# Designing a minibinder for a *Prevotella bivia* START-like domain-containing protein

Target sequence: MAKTINLAYELKTRSKTTVWTLIGTVIGLNKWIADSVSIEGNELTFIWGDPLRDHETRVATVVEQIPNERIRLRWYDEDCETTIEMAKNEIAENYHLLITEEVDEEETDSIINFWNSKIKRLHLITGI

Starting minibinder: SNLREEDFDPDTPFGRRLRAKRQAKAAELARRFGLEGDAAREAIEEVGDMLAENPELDEEDIELLFRILYGGDQ

All structures and binding effects here are computational predictions, not experimental measurements.

## Round 1: L64I and G71S

The starting design is the first incumbent. Its L64, in helix 3, packs against target T18 and T126, while the backbone of loop residue G71 hydrogen-bonds to target K31. Once L64I and G71S are made, the binder is predicted to grip about as tightly as before. Isoleucine preserves hydrophobic bulk, but the variant's placement is uncertain, and neither mutation is kept.

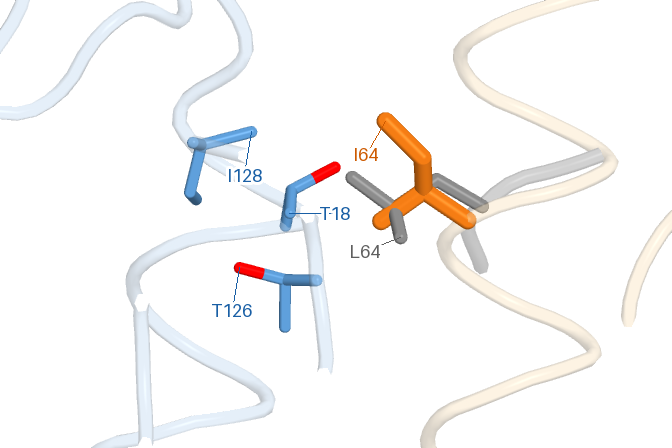
L64I beside target T18, T126 and I128, with the old side chain gray, the new one orange and target residues blue. Only one of the repeated predictions is pictured each time, with dashes for its possible hydrogen bonds; some don't hold up in repeat predictions, and the text doesn't count them.

## Round 2: L69E and Q74N

Binder L69, in helix 3, rests on target T21; terminal Q74 has no lasting contact. Following L69E and Q74N, predicted binding is weaker. No reliable pose emerges, though putting a charge at a hydrophobic contact may be costly. The incumbent stays.

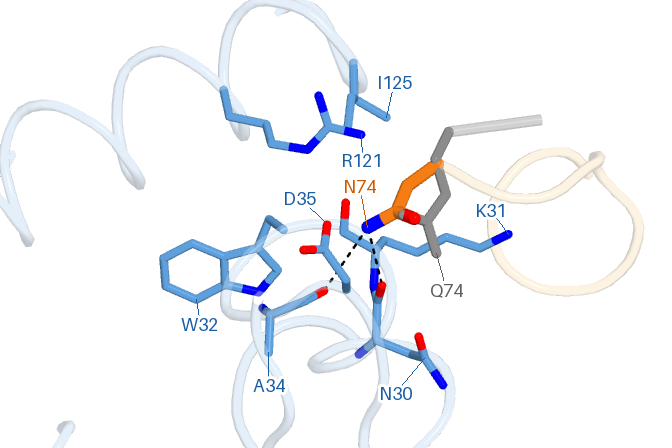
Q74N with target residues including K31, W32 and R121.

## Round 3: R67L and G71Q

Binder R67, in helix 3, hydrogen-bonds to the backbone of target T126, and G71 to target K31. In the R67L/G71Q variant, the modelled association is weaker than the incumbent's. Leucine's side chain cannot hydrogen-bond, but without a dependable pose the cause remains open.

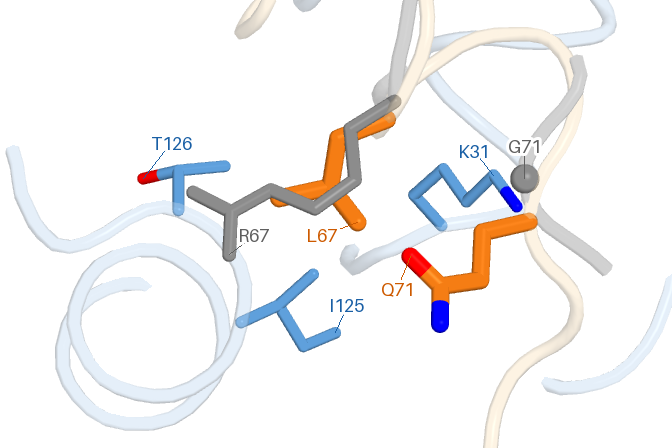
R67L and G71Q near target K31, I125 and T126.

## Round 4: R67N and D73L

R67 changes again, alongside loop residue D73, which grazes target K31. After R67N and D73L, predicted affinity roughly matches the incumbent's. The geometry is unresolved, but arginine appears replaceable in this pairing. Neither mutation is retained.

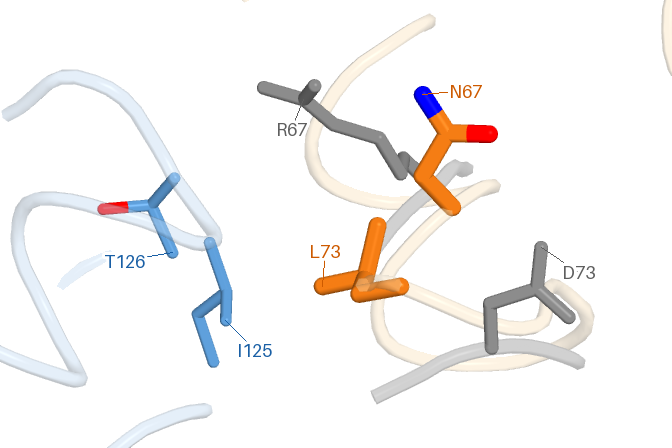
R67N and D73L with target I125 and T126.

## Round 5: D61V and L69M

Binder D61, in helix 3, brushes target S15, and L69 contacts target T21. Once D61V and L69M are made, the binder is expected to grip more loosely, and both are dropped. Its placement is uncertain; valine may be ill suited to the polar neighborhood of S15.

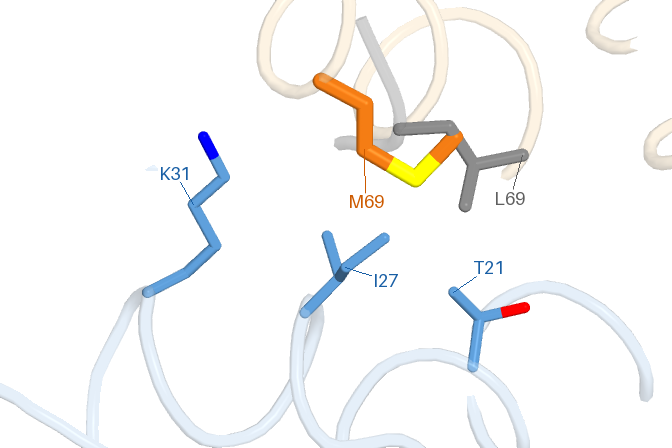
L69M laid onto the earlier design's pose, near target T21, I27 and K31.

## Round 6: D61P and L65F

Besides D61, this round alters L65, a helix 3 residue lying against target T17 and T21. Following D61P and L65F, computed binding weakens, so the incumbent remains. No trustworthy pose shows why, although proline can disturb a helix and phenylalanine could crowd the threonines.

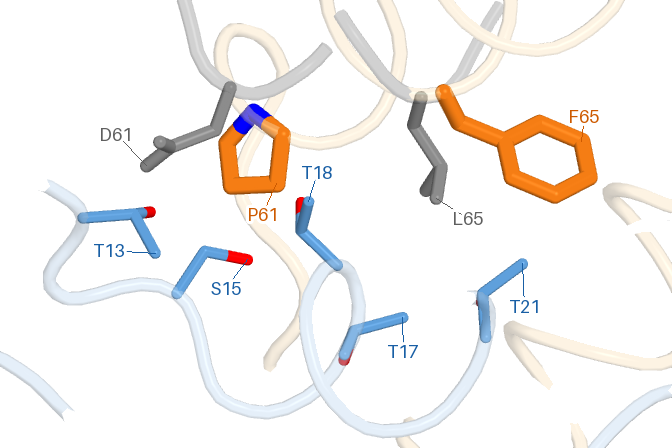
D61P and L65F with target T13, S15, T17, T18 and T21.

## Round 7: E56A and L57I

In the loop before helix 3, binder E56 skims target K16 and L57 packs against target T17. In the E56A/L57I variant, predicted binding is weaker than the incumbent's. The pose is unreliable, leaving both the shortened side chain and the altered branching as possible causes.

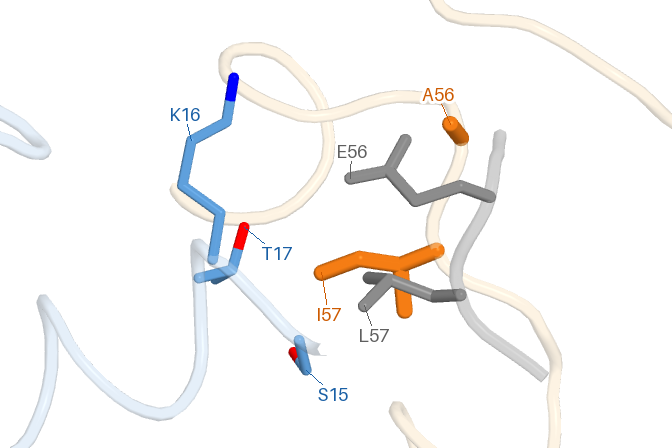
E56A and L57I near target S15, K16 and T17.

## Round 8: L65S and L69V

Binder L65 and L69 both lean on target T21, with L65 also reaching T17. After L65S and L69V, the binder shows a predicted loss in affinity, and both are discarded. Shorter side chains may fail to reach the target helix, though the model cannot place this variant securely.

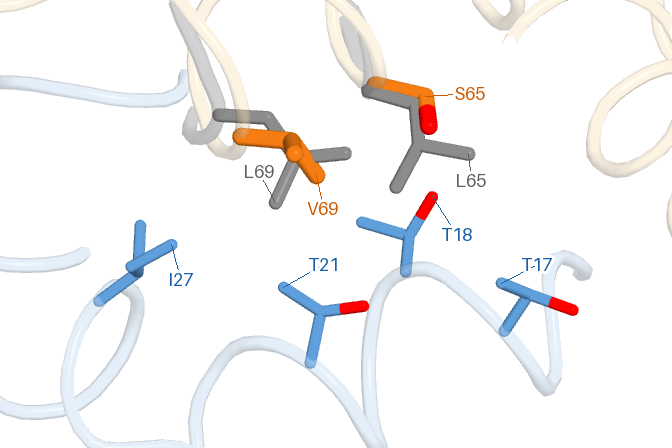
L65S and L69V with target T17, T18, T21 and I27.

## Round 9: L69M and Q74M

Methionine replaces both L69, against target T21, and the unengaged Q74. Once L69M and Q74M are made, the predicted grip is about as tight as the incumbent's, and neither is adopted. The pose is again uncertain, but this tolerance of L69M suggests that D61V caused the decline in round 5.

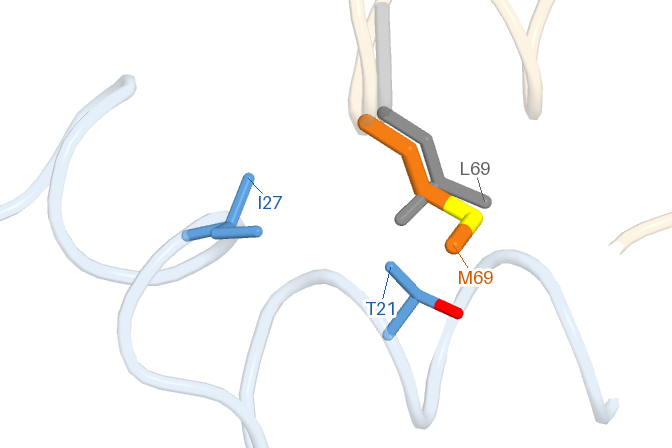
L69M beside target T21 and I27.

## Round 10: N54D and D61E

Binder loop residue N54 hydrogen-bonds to target T17, while D61 only brushes target S15. Following N54D and D61E, the binder is predicted to bind far more strongly, and this variant becomes the incumbent.

D54 hydrogen-bonds to target S15 and T17 and to the backbone of K16 and T17, also packing against S15 and K16. A target helix begins here, and its exposed backbone NH groups are natural partners for a carboxylate, so D54 probably caps it. The longer E61 hydrogen-bonds to target T13 and T18 and rests on S15.

Elsewhere, binder M50 meets target T17, the E53 backbone bonds to target K16, and E56 lies against target R14. The two mutations arrive together, so neither earns sole credit.

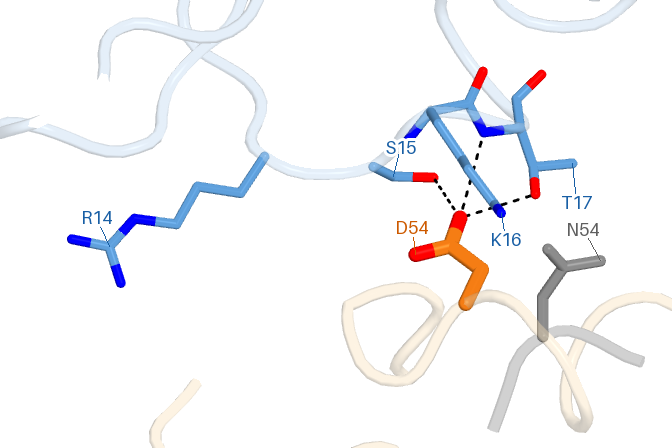
N54D with target R14, S15, K16 and T17.

## Round 11: E56D and L64K

Binder E56 now packs against target R14 and S15, and L64 against target T18 and T126. In the E56D/L64K variant, the computed association is weaker, so the incumbent stands.

D56 loses steady contact and K64 merely grazes target T126 and I128, suggesting too little reach at 56 and an unwelcome charge at 64. The binder shifts: L65 gains target T18, and L69 and Y70 gain I27, but the M50 contact, the E53 backbone bond and D54's bond to target S15 disappear.

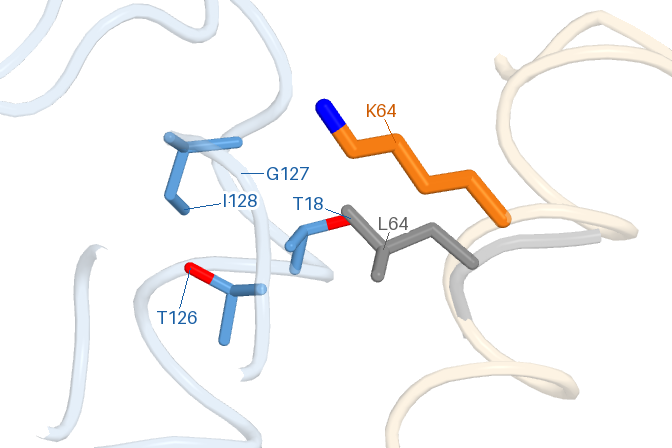
L64K near target T18, T126 and I128.

## Round 12: E56W and G72P

E56, against target R14 and S15, changes together with loop residue G72, which has no stable contact. After E56W and G72P, the binder shows a predicted gain in affinity and becomes the incumbent.

W56 touches the same residues, and its broad ring may stack well against arginine. The P72 backbone hydrogen-bonds to target K31, perhaps because proline restricts a flexible tail. Either change could supply the gain.

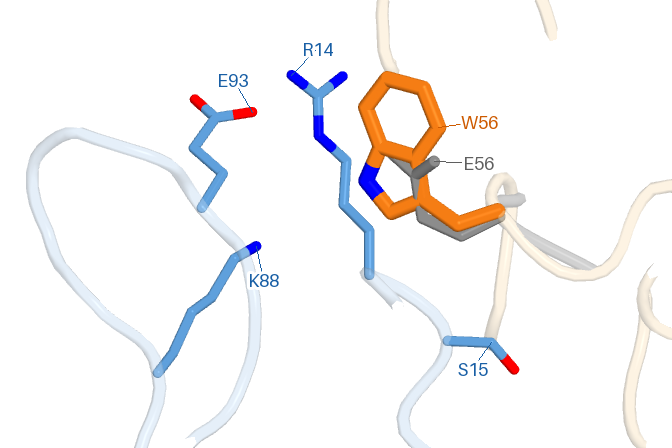
E56W with target R14, S15, K88 and E93.

## Round 13: F14A and E45Q

Binder F14 in helix 1 and E45 in helix 2 make no steady target contact. Once F14A and E45Q are made, the modelled grip loosens, and both are rejected.

Neither replacement engages the target. Binder L65 gains target T18, but E53 loses its backbone bond to K16 and D54 lets go of S15. Altered packing within the binder might displace these residues.

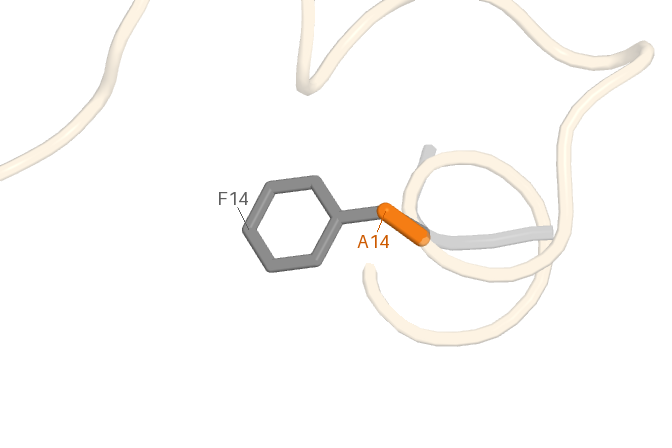
F14A with the old binder laid onto the new pose and no target residue close enough to draw.

## Round 14: R22L and A26I

Binder R22 and A26 lie in helix 1, away from the target. Following R22L and A26I, predicted binding is weaker than the incumbent's.

Both positions remain unengaged, yet the binder's loop contacts rearrange. D54 trades packing on target K16 for T17, L57 moves from T17 to S15, and W56 leaves S15. The effect is presumably indirect.

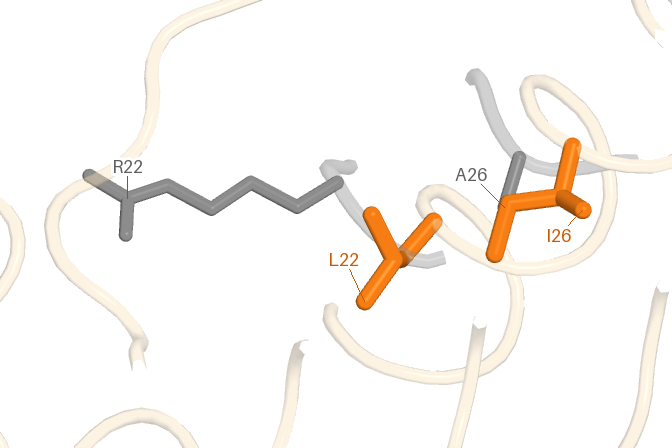
R22L and A26I, with no target residue close enough to draw.

## Round 15: A26I and E45Q

Two mutations away from the interface now appear together. In the A26I/E45Q variant, the predicted association is far weaker than the incumbent's.

Neither new residue contacts the target, and the rearrangement of round 14 recurs. This points to the shared A26I, whose bulk may strain the fold, but the contacts do not explain the larger loss.

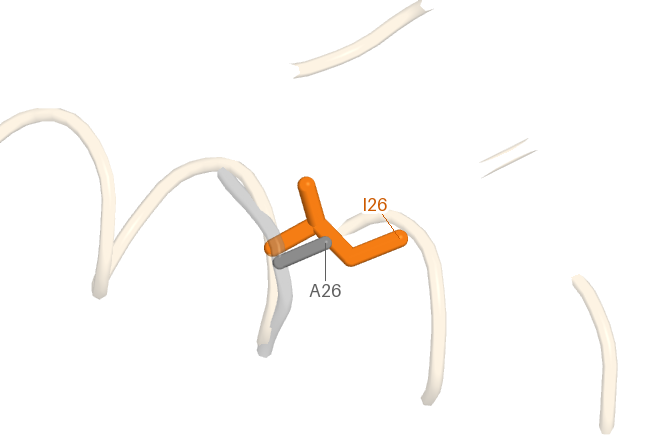
A26I, with no target residue near enough to show.

## Round 16: E61N and L65N

Binder E61 hydrogen-bonds to target T13 and T18, while L65 packs against target T17 and T21. After E61N and L65N, predicted affinity rises, making this the incumbent.

N61 keeps the glutamate's contacts, so these need no negative charge. N65 hydrogen-bonds to target T18 and T21; its amide, similar in size to leucine, plausibly complements their hydroxyls. Binder E53 also gains packing on target K16 and T17 and a hydrogen bond to target N68, while L57 leaves T17. Neither mutation is tested alone.

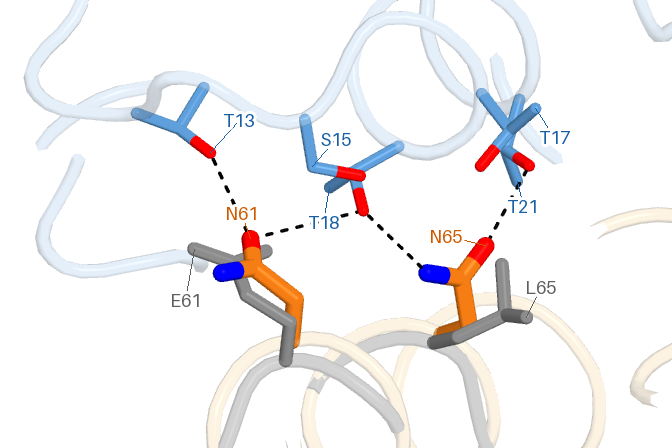
E61N and L65N with target T13, S15, T17, T18 and T21.

## Round 17: L64V and I68A

In helix 3, binder L64 contacts target T18, T126 and I128, and I68 contacts target T21 and L22. Once L64V and I68A are made, the binder is expected to grip far more loosely, and both are dropped. No credible pose remains; shrinking both side chains probably hollows out the hydrophobic part of the interface.

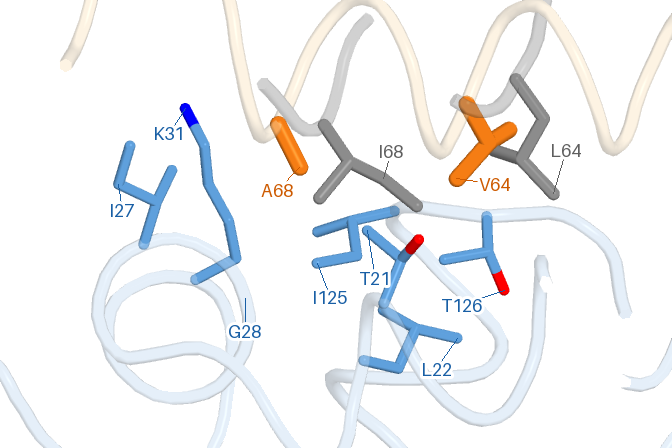
L64V and I68A laid onto the earlier design's pose, with target residues including T21, L22 and T126.

## Round 18: N65S and G71A

Binder N65 hydrogen-bonds to target T18 and T21, and G71 grazes target K31. Following N65S and G71A, computed binding is far weaker than the incumbent's.

S65 only brushes T18, apparently too short to replace asparagine. A71 still grazes K31, but P72 loses its bond there, perhaps because alanine restricts the preceding backbone.

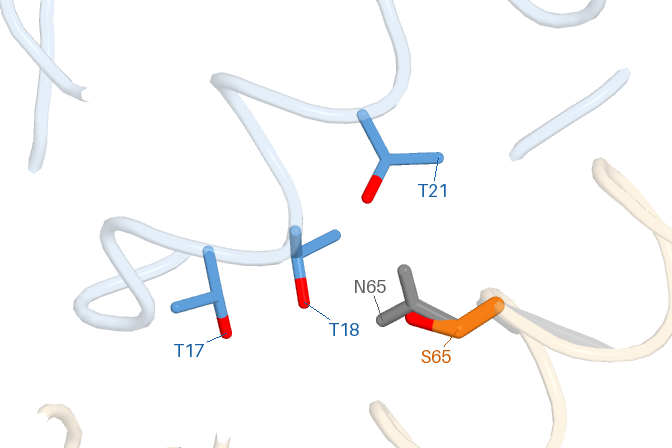
N65S beside target T17, T18 and T21.

## The final design

The best design comes from round 16 and carries N54D, E56W, D61N, L65N and G72P relative to the start. Its interface is modelled with confidence, and its predicted binding is far stronger than the starting design's.

Final sequence: SNLREEDFDPDTPFGRRLRAKRQAKAAELARRFGLEGDAAREAIEEVGDMLAEDPWLDEENIELNFRILYGPDQ

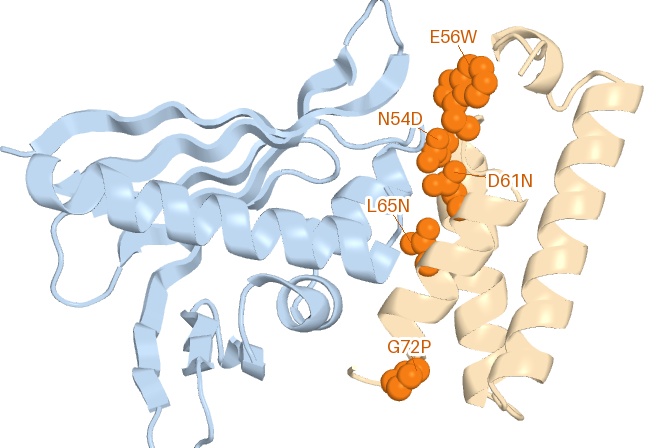
The final complex, with the target pale blue, the binder pale orange and side chains that differ from the start as orange spheres.

## What the target wants from a binder

The predictions favor polar partners along the target's T13–T21 stretch: aspartate at binder position 54 for the start of the helix, glutamate or asparagine at 61 for T13 and T18, and asparagine at 65 for T18 and T21. Binder M50 and E53 support this region, and tryptophan at 56 covers target R14.

Alongside, they favor substantial hydrophobic side chains at binder positions 64, 68 and 69, facing target T18, T21, L22, I27, T126 and I128. Binder R67 bonds to the backbone of target I125, and the P72 backbone engages target K31.

The models disfavor variants that add charge to the hydrophobic positions, shrink 64 and 68, shorten 56, or put serine at 65. Changes to binder F14, A26 and E45 also accompany predicted losses despite their lack of target contact. Because every round pairs two mutations, these preferences for individual positions remain inferences.